# A minibinder against an HTH LytTR-type domain

The surface this binder covers centres on a target helix bearing leucines and an isoleucine among charged side chains, and extends over neighbouring strands and loops. The target is an HTH LytTR-type domain-containing protein from Prevotellaceae, and the binder is a 92-residue minibinder that meets it with two helices. All structures and binding outcomes here are computational estimates, and none has been measured.

Target sequence: MEWLKITTNSEIIRIPTDEIIFIKGDGNYSDIFLANGKKENVISQLHDLMDKLTTLNYNPFYRVGKSLIINRNYVFKVNPGLQRIILSNSRLEKDILIKASKDALKKLKEKLETETEEELTLAKELITEKEGGNS

Starting binder sequence: HLTPAERELERFEETVAFRKRRRAYIRALFPRLERRYERIMRKGRREGSLTPAEEEYARQAEEFFAKFGEGAEEAWARQAREDEERLRRLRQ

A model of the two together, with the target as the first chain:
């Protein structure tokens, strides 16, 4: 289990990364939207949060445009033409719709497609690879 | 020039390193496949069909789960203990 850690003047905030659905930036503040339906507002710019997230052993978080970080594990549909993302997961009571620019969503879609192919390639290699023998 | 004993140790160290890397890759990939598999299966239930690409992903994920799921961590722990014992002997 990995954690996003944010230190402010008055407190240390630790959030399990599996609970983060998406993060929306607003200047010097960011809103972290959680699977339990709650929102955590923090004094941190989006790029600082992304820098922290890139240090994770498993990083499912993508920058989408200037104002969003999306957890790909919650992505159900990406439609650049309709300028929307639908987030859905068994942990969520209802789908979440987020609007984003066509160009930002084209880039997200391409990235997700590339990573899907990389995952399949690695899975096939691990399945067929010899595990090592007697020595 | 390495002695035969030194060559055996070096080769086995490479084998152990390979096994550790392989387990790490499997551990990292497993939850990624599970999450996407869940999304694909949920889509299938909601919409009544999957694309050919989604079907292929689901088949590959199922094969991966069958091979590396139940029992794999216990087998790896046993192998790791055996590996450490052999390294200890070879390094004496």
């Amino acid at each position: 289990m990995e954690w996003l850690k944010i230190t402010t003047n008055s407190e240390i905030i630790r959030i399990p990364t599996d609970e983060i659905i998406f993060i929306k930036g607003d200047g010097n503040y960011s809103d972290i939207f959680l699977a339990n339906g709650k929102k955590e507002n923090v004094i941190s710019q989006l790029h600082d949060l992304m820098d922290k997230l890139t240090t994770l052993n498993y990083n499912p978080f993508y920058r989408v445009g200037k104002s969003l970080i999306i957890n790909r594990n919650y992505v159900f549909k990406v439609n650049p033409g309709l300028q929307r993302i639908i987030l859905s997961n068994s942990r969520l009571e209802k789908d979440i719709l987020i609007k984003a620019s066509k160009d930002a969503l084209k880039k997200l879609k391409e990235k997700l497609e590339t990573e899907t192919e990389e995952e399949l390639t690695l899975a096939k290699e691990l399945i067929t690879e010899k595990e090592g023998g007697n020595s | 020039h390495l002695t035969p004993a030194e060559r055996e140790l070096e080769r086995f160290e490479e084998t152990v390193a390979f096994r550790k890397r392989r387990r790490a890759y499997i551990r990292a990939l497993f939850p990624r496949l599970e999450r996407r598999y869940e999304r694909i299966m949920r889509k299938g239930r909601r919409e009544g069909s999957l694309t050919p690409a989604e079907e292929e992903y689901a088949r590959q994920a199922e094969e991966f789960f069958a091979k590396f799921g139940e029992g794999a961590e216990e087998a790896w722990a046993r192998q790791a203990r055996e590996d450490e014992e052999r390294l200890r002997r070879l390094r004496q």

Each design is made from the reference, the best design so far, and compared with it. Replacements carry forward only when a design becomes the reference. Residues belong to the binder unless marked as the target's.

## The target helix and the strand beside it

Design 1. After F68->Y in helix 2, does binding go down?

Result: Yes, predicted binding goes down. F68 rests against target L126 and I127, where an added hydroxyl may be unwelcome. The variant cannot be placed reliably on the target, so that explanation is tentative.

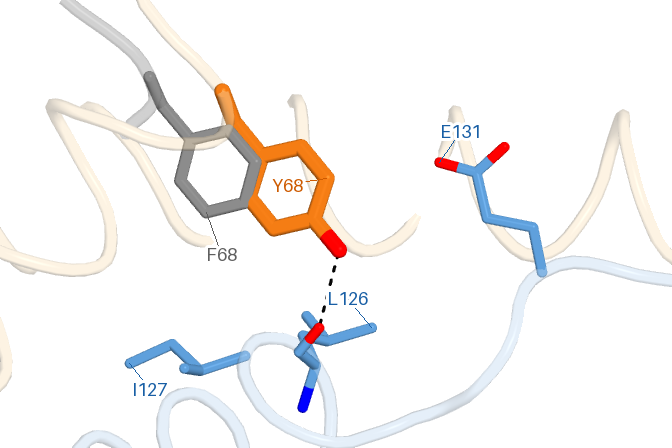
F68->Y near target L126, I127 and E131, with the old side chain gray, the new one orange and target residues blue. Each close-up shows one of several predicted models, with close polar atoms joined by dashes; only those that persist from model to model count as bonds in the text.

Design 2. Judge L33->V with E47->S, both in helix 1: does binding drop?

Result: Yes, it is predicted to drop sharply. L33 grazes target E119 and A123, while E47 forms a salt bridge with target K77. Serine gives up that charge, but no dependable complex emerges, and neither replacement can be blamed alone.

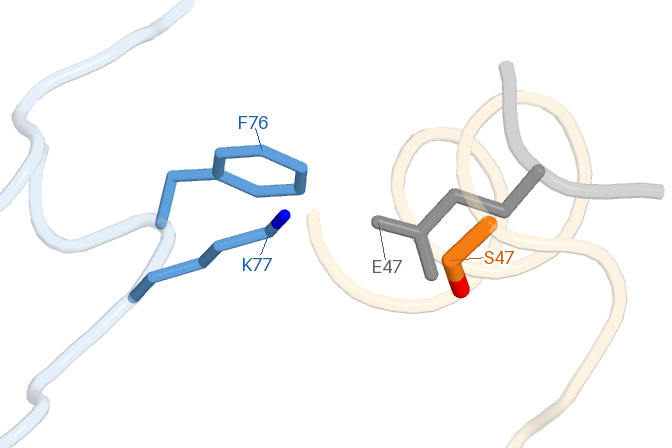
E47->S beside target F76 and K77.

Design 3. What does R42->Y in helix 1 do to binding?

Result: It greatly enhances predicted binding, and this design becomes the reference. Arginine lies against target N89 alone. Tyrosine spreads across target F76, S88, N89 and S90 and hydrogen-bonds to that S88. E47 also reaches target F76, while R35 loses a hydrogen bond to target Y58. Reaching the target's aromatic ring, or shedding a positive charge, may explain the gain.

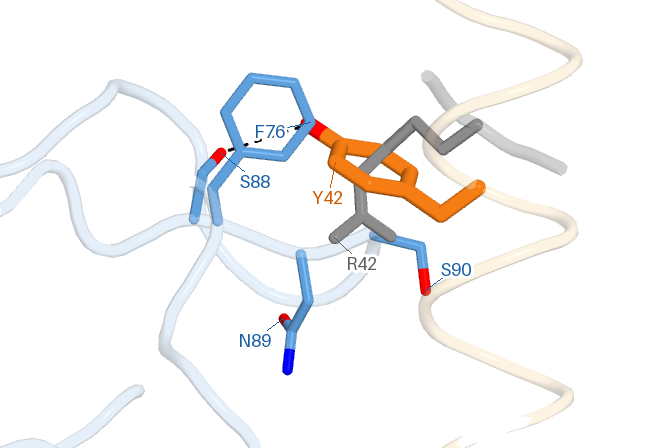
R42->Y with target F76, S88, N89 and S90.

Design 4. How would you describe the impact of R35->G in helix 1 with Q60->V in helix 2?

Result: Positive, by prediction, and both pass into the new reference. Glycine gives up arginine's salt bridge to target D18 and packing against target Y58 and N73, only brushing the latter. Valine keeps glutamine's contacts with target L120 and K124, and may suit their nonpolar carbons better. Meanwhile, R32 and R39 gain backbone-mediated hydrogen bonds with target R72 and N73 respectively, and L33 settles onto target A123. The credit cannot be divided between the replacements.

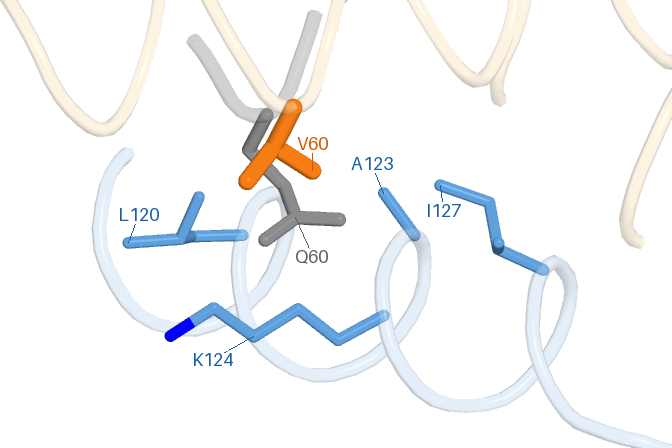
Q60->V with target L120, A123, K124 and I127.

## Along the binder's first helix

Design 5. How would you characterise the effect of P31->F?

Result: Unfavourable: modelled binding suffers. Both residues touch target Y58, so the cause may lie farther away. F18 leaves target E129, and R22 and R39 lose hydrogen bonds to the target backbone at L126 and N73. New contacts from R32, L33 and K67 apparently do not compensate.

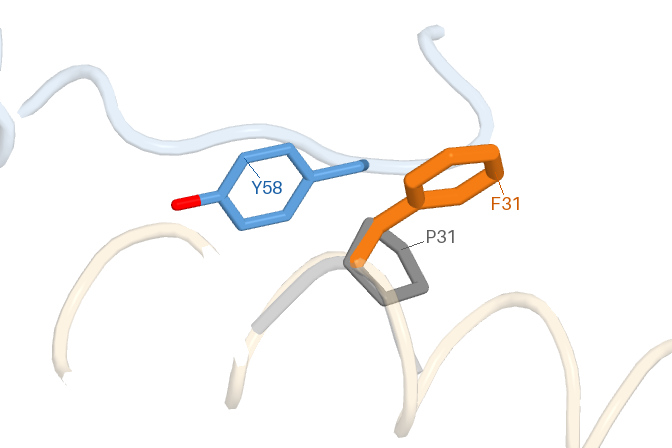
P31->F beside target Y58.

Design 6. Does binding fall after Y42->E?

Result: No, it is predicted to stay level, and the reference keeps Y42. Glutamate loses the packing against target N89 and S90, but still touches target F76 and hydrogen-bonds to target S88. An aromatic ring therefore seems unnecessary at this binder position.

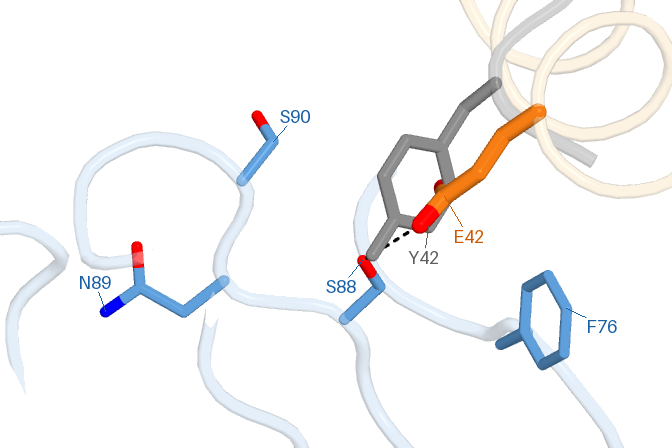
Y42->E with target F76, S88, N89 and S90.

Design 7. Judge R22->N with R46->F: does binding drop?

Result: Yes, computed binding drops steeply. R22 hydrogen-bonds to the backbone of target L126 and E129, forms a salt bridge with the latter and touches target E131. The shorter asparagine manages only a hydrogen bond to target E129. R46 lies on target F76, hydrogen-bonds to target S88 and pairs with target D95, whereas phenylalanine finds no lasting contact. Losing either charge pair could matter, but their effects are not separated.

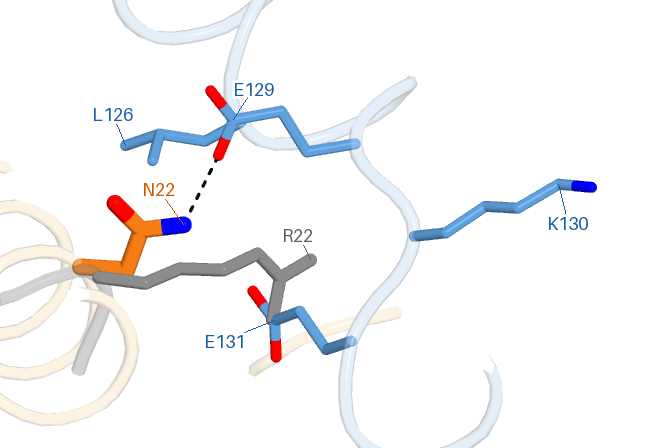
R22->N with target L126, E129, K130 and E131.

Design 8. What does E38->Q do to binding?

Result: It leaves predicted binding about unchanged, and the reference stands. Neither side chain steadily touches the target, which probably explains why removing the charge matters little.

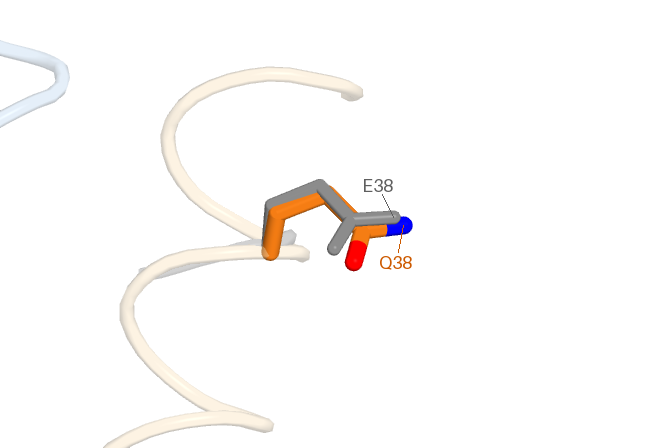
E38->Q, with no target residue near enough to draw.

Design 9. How would you describe the impact of L29->V?

Result: Negative, the prediction suggests. Leucine spans target E119, L122 and A123, while valine reaches only target L122. K67 also loses its packing against target I127. Valine is probably too short to cover this stretch of the target helix.

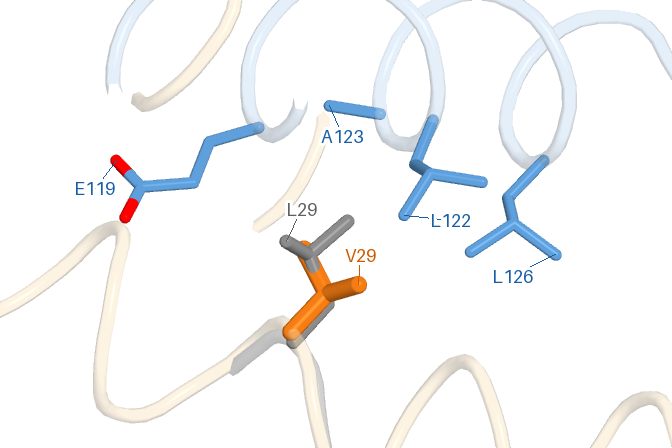
L29->V with target E119, L122, A123 and L126.

Design 10. How would you characterise the effect of R39->M?

Result: Favourable: modelled binding improves, making this the reference. Arginine hydrogen-bonds to the backbone of target N73 and S88 and leans on target N73 and N89. Methionine instead lies along target Y74, V75 and F76, a largely hydrophobic stretch that plausibly prefers a nonpolar partner.

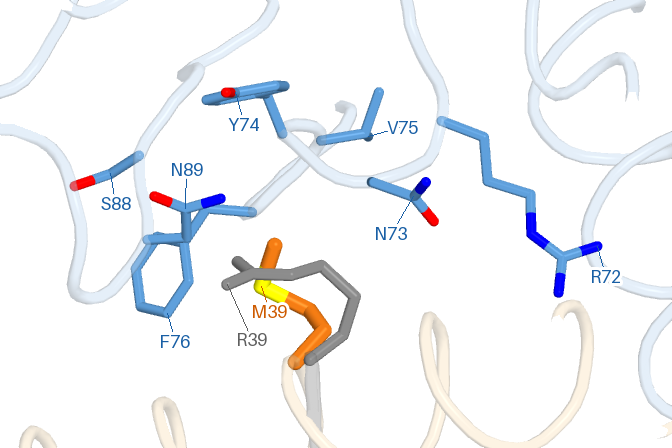
R39->M with target N73, Y74, V75, F76, S88 and N89.

Design 11. After E10->R and Y42->F together, does binding go down?

Result: No, it stays level in the prediction, and neither is kept. Position 10 has no stable target contact with either charge. Phenylalanine covers the same target residues as tyrosine without the hydrogen bond to target S88, and E47 slips off target F76. The hydroxyl appears dispensable, although its removal is not tested alone.

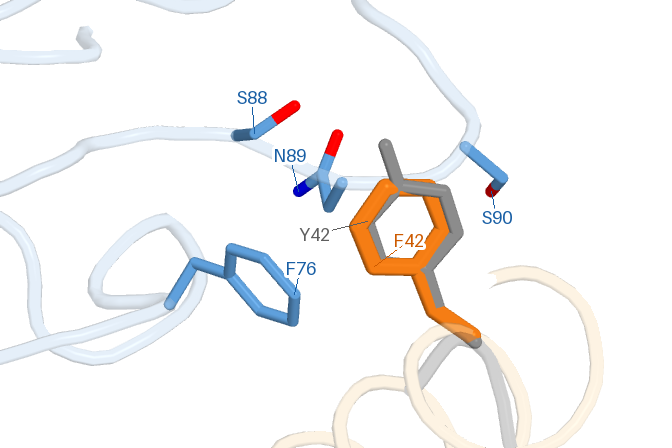
Y42->F with target F76, S88, N89 and S90.

## The target helix and its trailing loop

Design 12. Judge L33->Y in helix 1: does binding drop?

Result: Yes, it is expected to drop. Leucine sits against target A123. Tyrosine contacts target E119 and A123 and hydrogen-bonds to their backbone. R36 and K67 gain contacts too, but R22 loses its bonds to the target backbone and F18 leaves target E129. The larger ring may shift the helices out of their earlier fit.

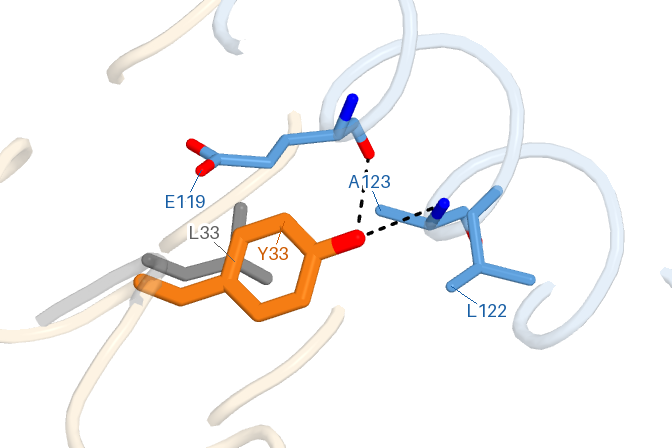
L33->Y with target E119, L122 and A123.

Design 13. What does F18->Y in helix 1 do to binding?

Result: Computed binding is essentially unchanged, so F18 stays. Phenylalanine touches target E129, G132 and G133. Tyrosine touches target E129 and E131, hydrogen-bonding to the former and to the backbone of target K130. R19 gains contact with target E131, but R22 loses its salt bridge to target E129, so gains and losses may cancel.

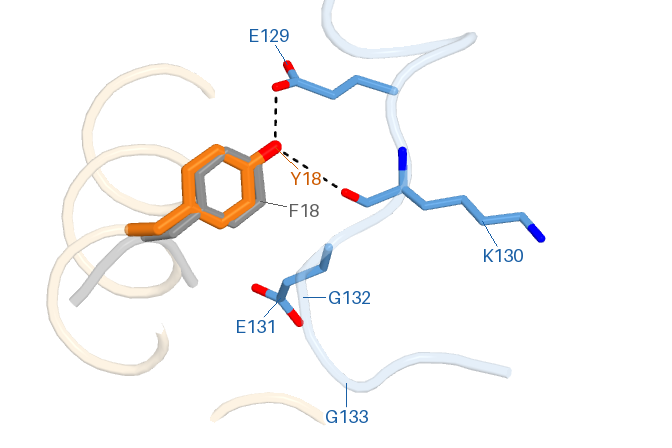
F18->Y beside the target loop from E129 to G133.

Design 14. How would you describe the impact of R32->K in helix 1?

Result: Negligible, as modelled, and R32 remains. Lysine keeps the packing against target Y58 and E119 and the backbone hydrogen bond with target R72. Salt bridges to target E115 and E119 disappear, but so does a close approach to the positive charge of target R72, perhaps an even trade.

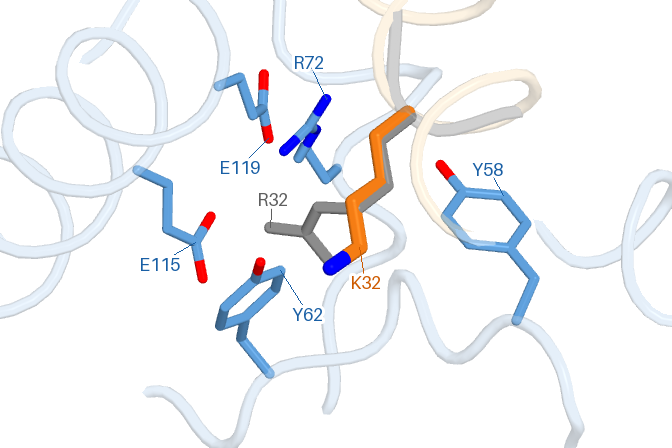
R32->K with target Y58, R72, E115 and E119.

## Hydrophobic contacts across the site

Design 15. How would you characterise the effect of I26->M in helix 1 with F64->L in helix 2?

Result: Strongly unfavourable: predicted binding suffers badly. Methionine preserves isoleucine's contact with target L126. Leucine at 64 keeps target A123 and I127 but no longer reaches target L126, which Y25 also leaves. R22 loses its bond to the backbone of target E129 and its contact with target E131. Thinner packing around target L126 is a plausible cause, though neither replacement is isolated.

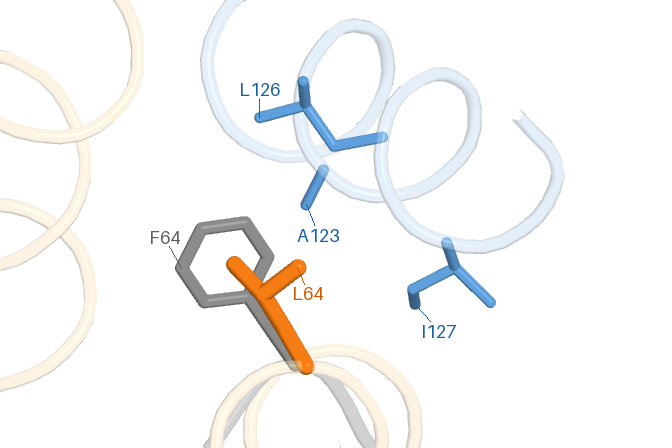
F64->L with target A123, L126 and I127.

Design 16. Does binding go down after M39->L in helix 1?

Result: No, it is predicted to stay level, and M39 is retained. Leucine keeps target Y74 and V75 and exchanges target F76 for N73, while R22 gains a salt bridge with target E131. Either nonpolar side chain seems to serve.

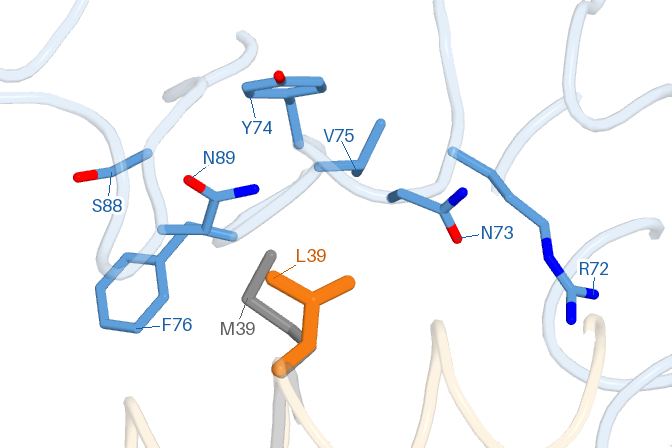
M39->L with target N73, Y74, V75 and F76.

## The whole interface

The best overall is design 10, carrying R35->G, R39->M, R42->Y and Q60->V. It is predicted to bind far better than the start, with a confidently modelled interface.

Final binder sequence: HLTPAERELERFEETVAFRKRRRAYIRALFPRLEGRYEMIMYKGRREGSLTPAEEEYARVAEEFFAKFGEGAEEAWARQAREDEERLRRLRQ

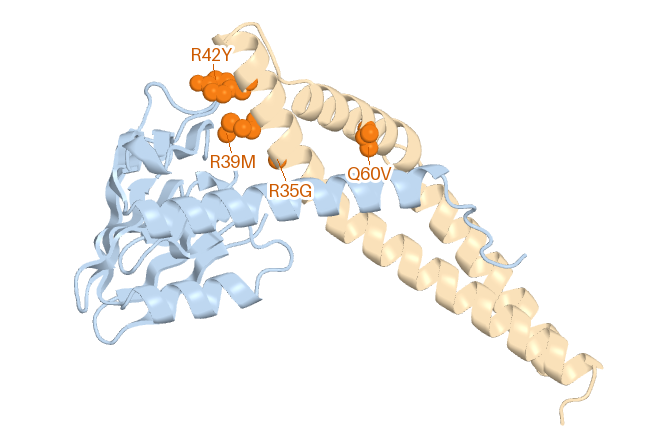
The final complex, with the target pale blue, the binder pale orange and side chains that differ from the start as orange spheres.

The predictions favour close hydrophobic cover of the target helix: leucines at 29 and 33 near target A123, and Y25, I26, F64 and F68 around target L126 and I127. Beside target Y74 to F76, they favour methionine or leucine at 39. At 42, tyrosine, glutamate and phenylalanine all reach target F76 and fare similarly. G35 and V60 are supported as a pair.

They also favour keeping R22, R46 and E47 opposite target E129, D95 and K77, although this evidence, like that for I26 and F64, comes from paired replacements. Positions 18, 32 and 38 tolerate conservative changes. For predicted binding, avoid arginine at 39 or 42, shortening L29 to valine, phenylalanine at 31, and tyrosine at 33 or 68.